# Designing a minibinder against the Phycicoccus head-to-tail stopper

This site on the head-to-tail stopper from Phycicoccus posed a mixed chemical problem. A largely nonpolar helical surface lay beside strands and loops bearing acidic side chains, so a 66-residue minibinder had to cover hydrocarbon while accommodating nearby charge. All structures and binding effects described here were computed from modelled interfaces, not measured.

Target sequence, possibly one domain of the protein: MIGEAIAAALPLMREQAASLRTDTCTIERQSSKWDAENRKTAAVWTPIHTDVPCHVEDSPGTSRSLATDERVTPGTPLVAVDWTFTDIQPDDRVTVPGHDPMWVTSAAHDDATHPVETLIQCRRTR

Starting binder: QRYVLEALKMLKDLFKKAAGGKDVKNMSDDEIKEVVTKLFKEYGVDFSPIHSFRTKIFLFRAVMKL

Computed backbone of the complex, before any changes:
């Protein structure tokens, strides 16, 4: 019964999640390139996704866990994107206008059976 | 498919009952958390197929918009 209601509601749940995506992000991946001019290895950031609709939950000091943990680690923002983004990896860089840069700690669907969105756990330290 | 519509209506009625007459259009995420918790504790509705509370909020908002 409840599983049937969830499956039927899934398209509407995805619409509700999309309605919150008032920001956009660019997701970049690092590679290393030899810089012969300076004789060193330099980081090269390549965009893997651009102009991605997203929702940012960046709530230092206001984030509360459903597990009743009232202590919040600053610099652990959440970036939510459409469930079809499945290739985001740890250490990717996430840039959102109006926010400091973020780096991916993990990215996964919100639910294995009924994915509504991809949740990107981030950190503010490289 | 007919059973799907009945399941949605049943869920909507349960959400309404647990919300206790609050204006569902303006409910905060914390208020929806209370409704979902109440449904589990008082009416025995098990939302365990959805593991994330964020996803349960989307379920609530989606169903109540119908």
């Amino acid at each position: 019964m409840i599983g049937e209601a969830i499956a039927a509601a899934l398209p509407l749940m995805r619409e509700q999640a999309a309605s919150l995506r008032t920001d956009t992000c660019t997701i970049e991946r690092q590679s290393s390139k030899w810089d012969a001019e300076n004789r060193k290895t330099a980081a090269v950031w390549t965009p893997i996704h651009t102009d991605v609709p997203c929702h940012v939950e960046d709530s230092p000091g206001t984030s509360r866990s459903l597990a009743t943990d009232e202590r919040v680690t600053p610099g652990t923002p959440l970036v939510a994107v459409d469930w079809t983004f499945t290739d985001i990896q740890p250490d990717d860089r996430v840039t959102v206008p109006g926010h400091d840069p973020m780096w991916v700690t993990s990215a996964a669907h919100d639910d294995a059976t009924h994915p509504v969105e991809t949740l990107i756990q981030c950190r503010r330290t490289r | 498919q007919r059973y799907v519509l009945e399941a949605l209506k049943m869920l909507k009625d349960l959400f309404k009952k647990a919300a206790g007459g609050k204006d569902v259009k303006n409910m905060s995420d914390d208020e929806i958390k209370e409704v979902v918790t109440k449904l589990f504790k008082e009416y025995g509705v098990d939302f365990s197929p959805i593991h994330s509370f964020r996803t349960k909020i989307f379920l609530f908002r989606a169903v109540m918009k119908l």

At the start, binder helix 1 and the loop residues F47 and I50 lay against the target's N-terminal region. On binder helix 3, F58, L59 and A62 gathered around target M13, while R54 formed salt bridges with target E57 and E117. Edits always refer to the binder, and each trial was built on the current lead, initially this starting design.

## 1. F53W/R54F/F58V

F53W/R54F/F58V was predicted to impair binding. The variant had no reliable pose, so its contacts were unknown. It removed both the charge that paired with target E57 and E117 and the ring that covered target M13, Q16, A17 and L20. Either loss could have mattered, as could the bulkier tryptophan.

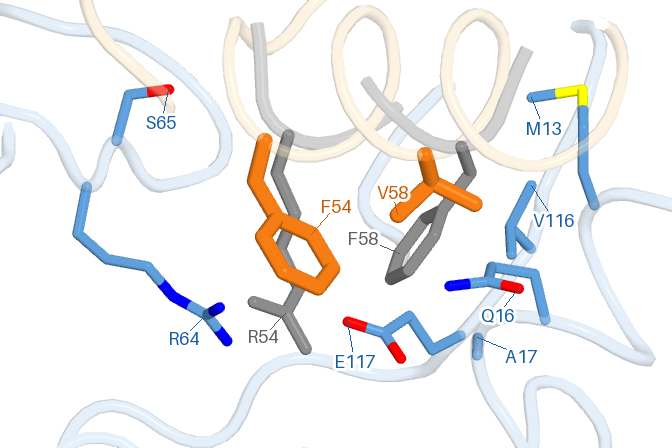
R54F and F58V near target M13, Q16 and E117, with old side chains gray, new ones orange and target residues blue. Throughout, dashed lines are the polar contacts of just the one model drawn; the text counts only contacts that most of the models share.

## 2. F58Y

With F58Y, predicted binding was stronger, and this became the current lead. The ring kept its contacts with target M13, Q16 and A17, exchanged L20 for V116, and gained a hydrogen bond to E117. Tyrosine probably suited this boundary because its ring covered nonpolar surface while its hydroxyl reached a carboxylate.

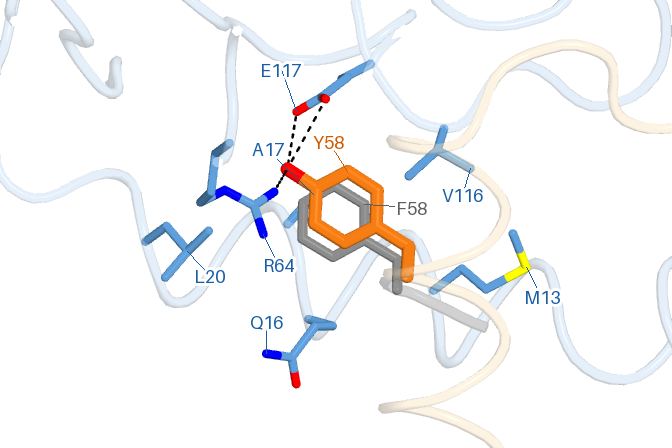
F58Y among target M13, Q16, A17, V116 and E117.

## 3. T55V

T55V came out ahead in the prediction and was carried forward. On helix 3, threonine had hydrogen-bonded to target D110, whereas the similarly sized valine packed against D110 and V116. Nonpolar contact was apparently worth more here than that bond, although helix 1 contacts also rearranged.

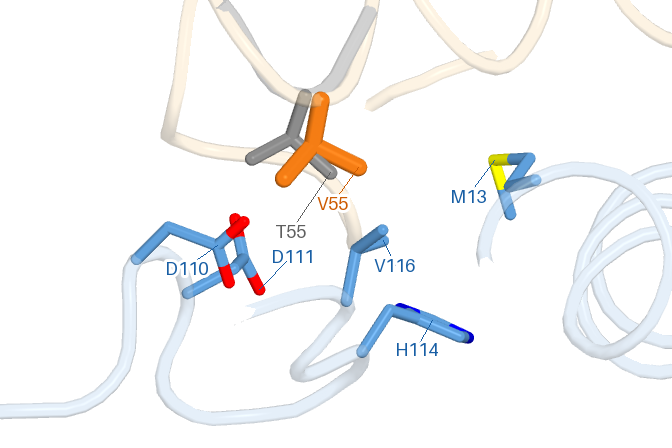
T55V beside target D110 and V116.

## 4. P49E

P49E left predicted binding about the same and was not kept. The loop proline's backbone hydrogen bond to target T113 gave way to a glutamate that touched target I6 and hydrogen-bonded to H114. Binder F47 lost contact with I6, so gains and losses may have cancelled.

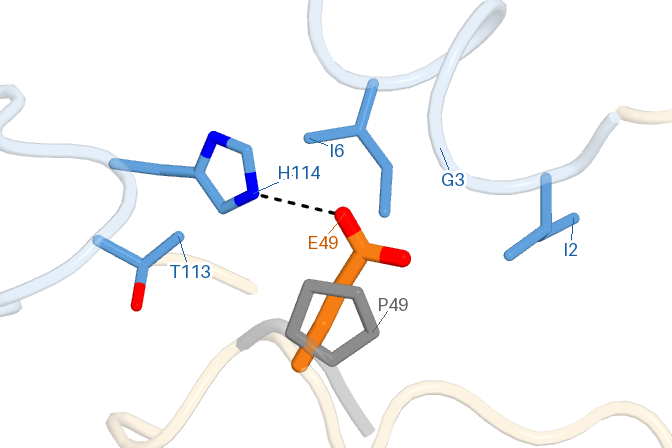
P49E near target I6, T113 and H114.

## 5. Y58V

Predicted binding was far weaker with Y58V, and the model could not place the binder confidently. A short, branched valine could presumably neither span the surface from target M13 to V116 nor bond to E117. This single edit showed how much the prediction depended on position 58.

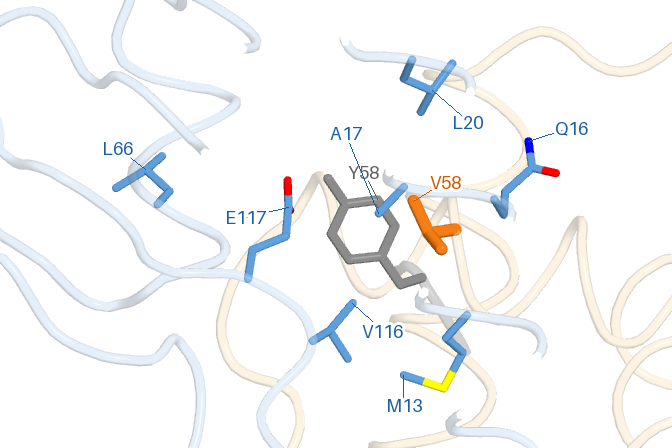
Y58V with target M13, Q16, V116 and E117.

## 6. V4L/P49A/L59Y

V4L/P49A/L59Y made little difference to predicted binding. Binder Y59 extended the leucine's contact with target M13 to I6 and A9, and binder L4 settled against target E4. However, binder A49 lacked the backbone bond to target T113, and the broader packing brought no net benefit.

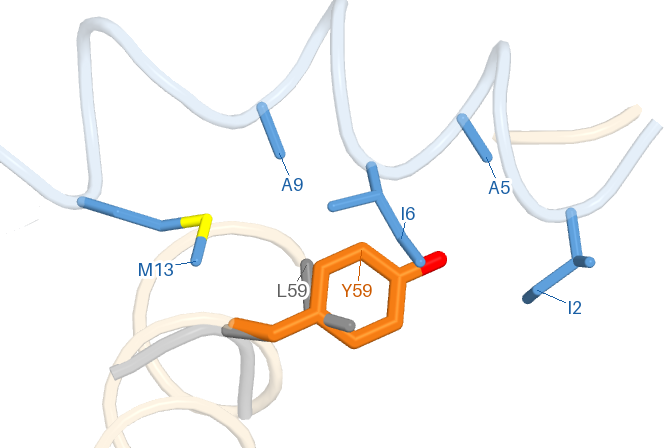
L59Y facing target I6, A9 and M13.

## 7. S48N/F53D

The prediction for S48N/F53D was essentially level with the current lead. Neither position held a steady target contact before or after, which probably explained why even replacing a ring with an acid was tolerated.

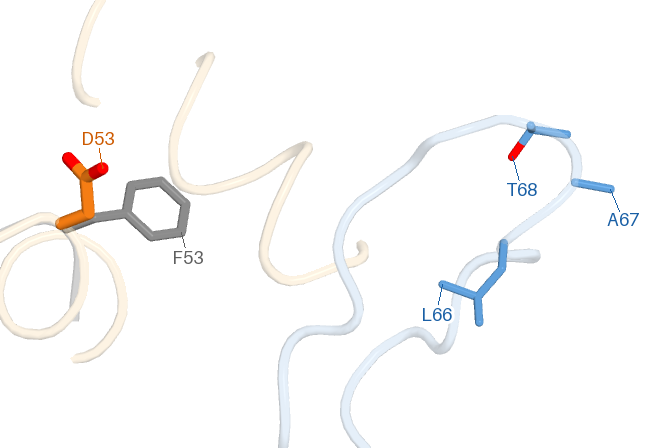
F53D and target L66, A67 and T68.

## 8. A7K/I57V

A7K/I57V came out behind in the prediction. On helix 1, lysine traded the alanine's contact with target M1 for a salt bridge to E4 and packing against A5. On helix 3, the shorter valine lost the isoleucine's contact with target L66. That loss may have outweighed the new charge pair, but the edits were not separated.

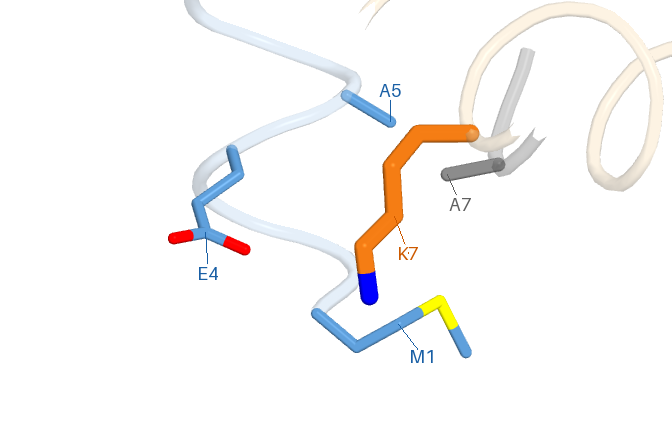
A7K near target M1, E4 and A5.

## 9. H51K

H51K was predicted to weaken binding. This loop position kept its backbone hydrogen bond to target D111, and the lysine added no salt bridge. Binder Y3 lost its contacts with target E4, and binder F47 its contact with target I6, but nothing local explained the decline.

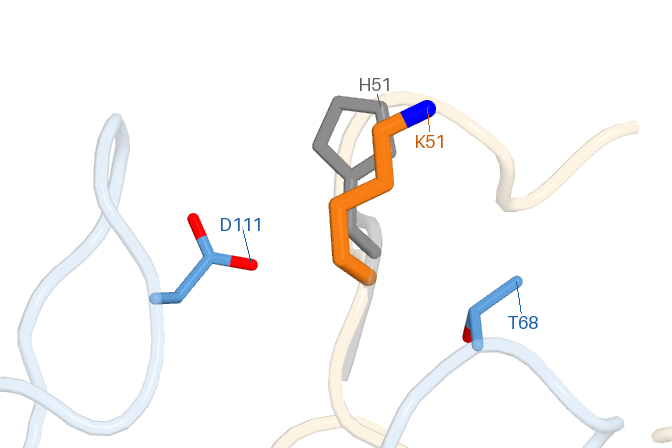
H51K with target T68 and D111.

## 10. T37R

Predicted binding hardly moved with T37R. Neither threonine nor arginine at this helix 2 position steadily touched the target, so the added charge apparently found no partner.

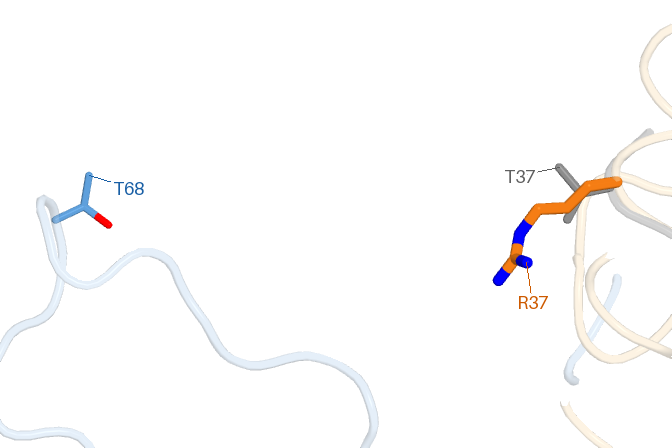
T37R and target T68.

## 11. P49Q/F53M/L59R

P49Q/F53M/L59R was predicted to impair binding severely, and no dependable pose emerged. Binder L59 had rested against target M13, and a charged arginine on that nonpolar surface was a plausible cause. Other replacements at 49 and 53 had been tolerated, though L59R was not tested alone.

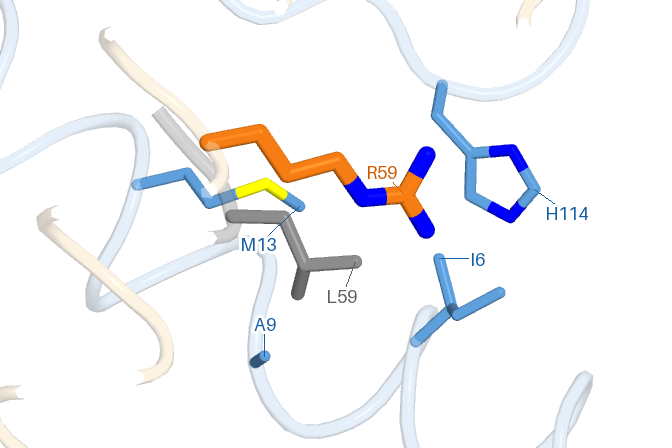
L59R laid onto the earlier design's pose, near target I6, A9, M13 and H114.

## 12. H51N/Y58F

With H51N/Y58F, predicted binding was weaker. Phenylalanine retained most of the ring packing but could not hydrogen-bond to target E117, while binder N51 lost the backbone bond to target D111 and only grazed it. The result agreed with trial 2's preference for tyrosine, though either edit could have contributed.

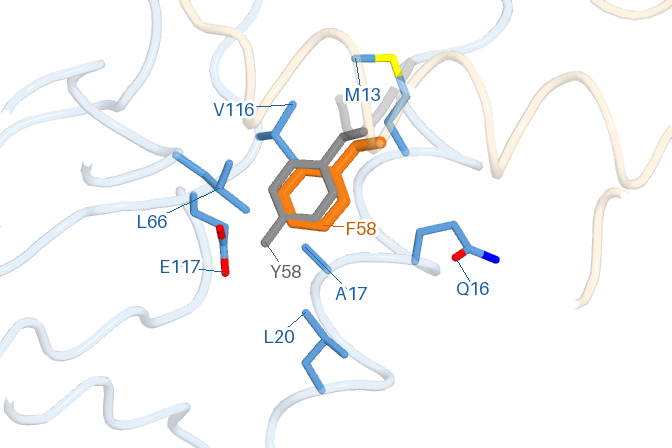
Y58F among target M13, Q16, L20 and E117.

## 13. D29E

D29E had no appreciable effect on predicted binding. The helix 2 aspartate had touched target S63, while the longer glutamate only brushed L66. The lost contact seemed to contribute little.

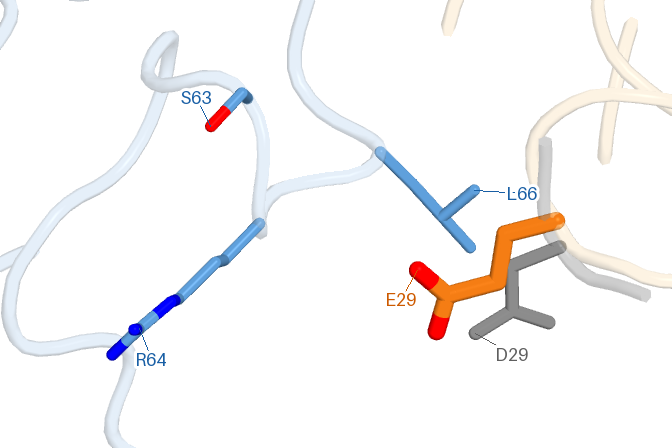
D29E near target S63, R64 and L66.

## 14. P49E/A62G

P49E/A62G was predicted to improve binding and became the current lead. Binder E49 again exchanged the backbone bond to target T113 for a hydrogen bond to H114. On helix 3, glycine gave up the alanine's packing against target L12 and M13, and binder L8 moved from target A5 to A8 and A9. Since P49E alone had been neutral, the gain seemed to need A62G, perhaps because removing a methyl group let the helices settle differently.

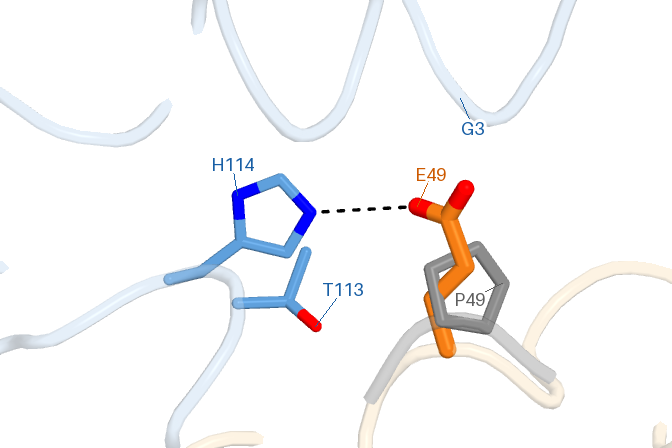
P49E with target G3, T113 and H114.

## 15. L8A/F47Y/Y58N

L8A/F47Y/Y58N fell behind in the prediction. Binder A8 largely lost the leucine's packing against target A8 and A9, and binder Y47 no longer held target I2 and I6. Binder N58 still met target M13, Q16 and A17 but lost V116 and E117. Each edit gave up nonpolar contact, so none could be singled out.

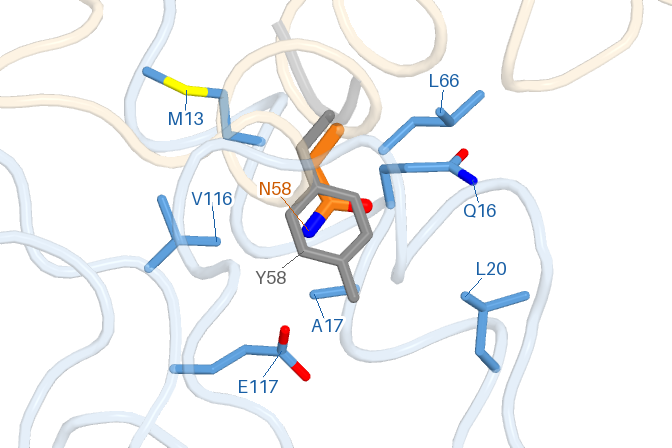
Y58N near target M13, Q16, A17 and E117.

## 16. L8S/D29R

L8S/D29R made predicted binding much weaker. The pose shifted, with serine scarcely reaching the target helix that leucine had packed against. Binder R29 touched target L66 and D69, where the aspartate had met S65. Losing a hydrophobic anchor at 8 would fit trial 15, but the charge reversal might also have displaced the binder.

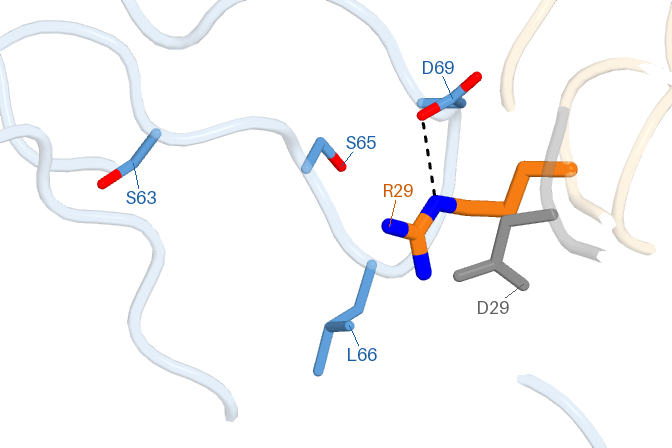
D29R with target S63, S65, L66 and D69.

## 17. A7K/D30K

A7K/D30K left predicted binding roughly unchanged. Binder K7 kept the contact with target A5 and again formed a salt bridge with E4, while position 30 had no steady contact either way. Binder F47 lost target I6, as in trial 8. The salt bridge apparently did not guarantee a gain.

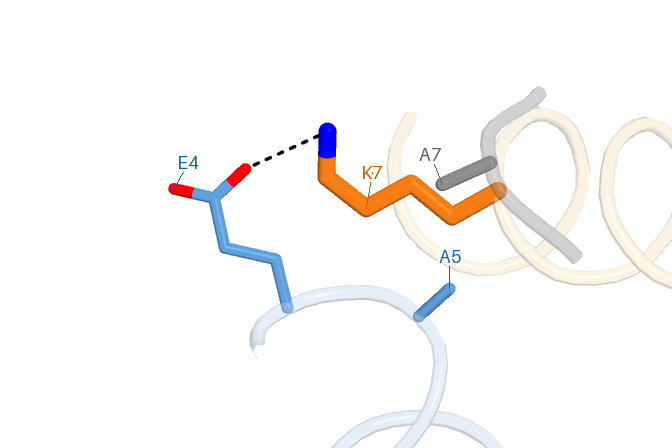
A7K beside target E4 and A5.

## 18. Y3S/A7K/H51K

Y3S/A7K/H51K came out ahead in the prediction and was kept. Position 3 had no steady contact before or after, and binder K51 preserved the backbone bond to target D111. Binder K7 spread from target A5 to E4 and A8 without a salt bridge. Binder L8 and V45 gained target L12 and I2, respectively, as in trial 17, but this time F47 kept its packing. That may have helped, yet no single edit could be credited, especially as H51K alone had been unfavorable on an earlier lead.

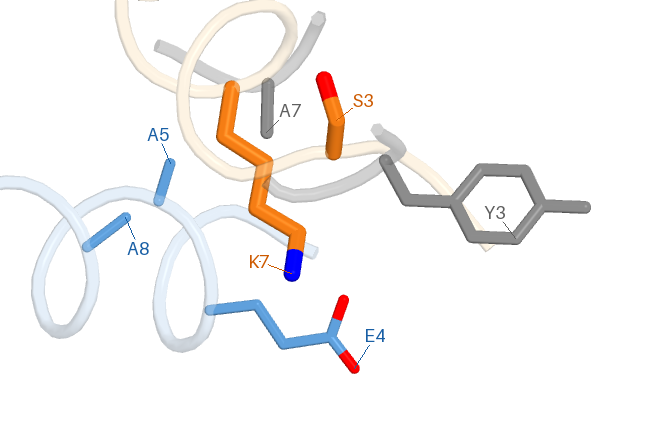
A7K and Y3S near target E4, A5 and A8.

## What this target wants from a binder

The best design came from trial 18 and carried Y3S/A7K/P49E/H51K/T55V/Y58F's reverse, F58Y, together with A62G. Its modelled interface was confident, and its predicted binding was far stronger than the starting design's.

Final binder: QRSVLEKLKMLKDLFKKAAGGKDVKNMSDDEIKEVVTKLFKEYGVDFSEIKSFRVKIYLFRGVMKL

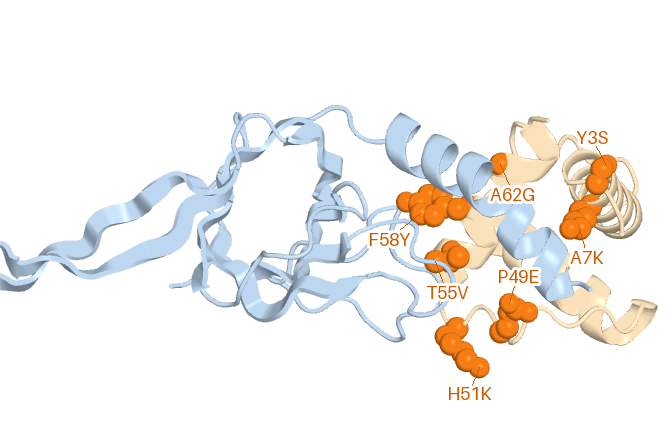
The final complex, with the target pale blue, the binder pale orange and side chains that differ from the start as orange spheres.

The predictions most clearly favored tyrosine at binder position 58, covering target M13, Q16, A17 and V116 while hydrogen-bonding to E117, and valine at 55 against target D110 and V116. The favored designs also retained binder R54 against target E57 and E117, along with nonpolar contacts from binder L8 to target A8 and A9, F47 and I50 to the target's I2 and I6 patch, and L59 to target M13. Support for these was less direct, since none was edited alone.

Binder S3, K7, E49, K51 and G62 were favored only in combinations, while positions 30, 37, 48 and 53 offered little to gain. The predictions argued most firmly against valine in place of the ring at 58 and, more tentatively, against shrinking L8, removing the charge at 54 or placing arginine at 59.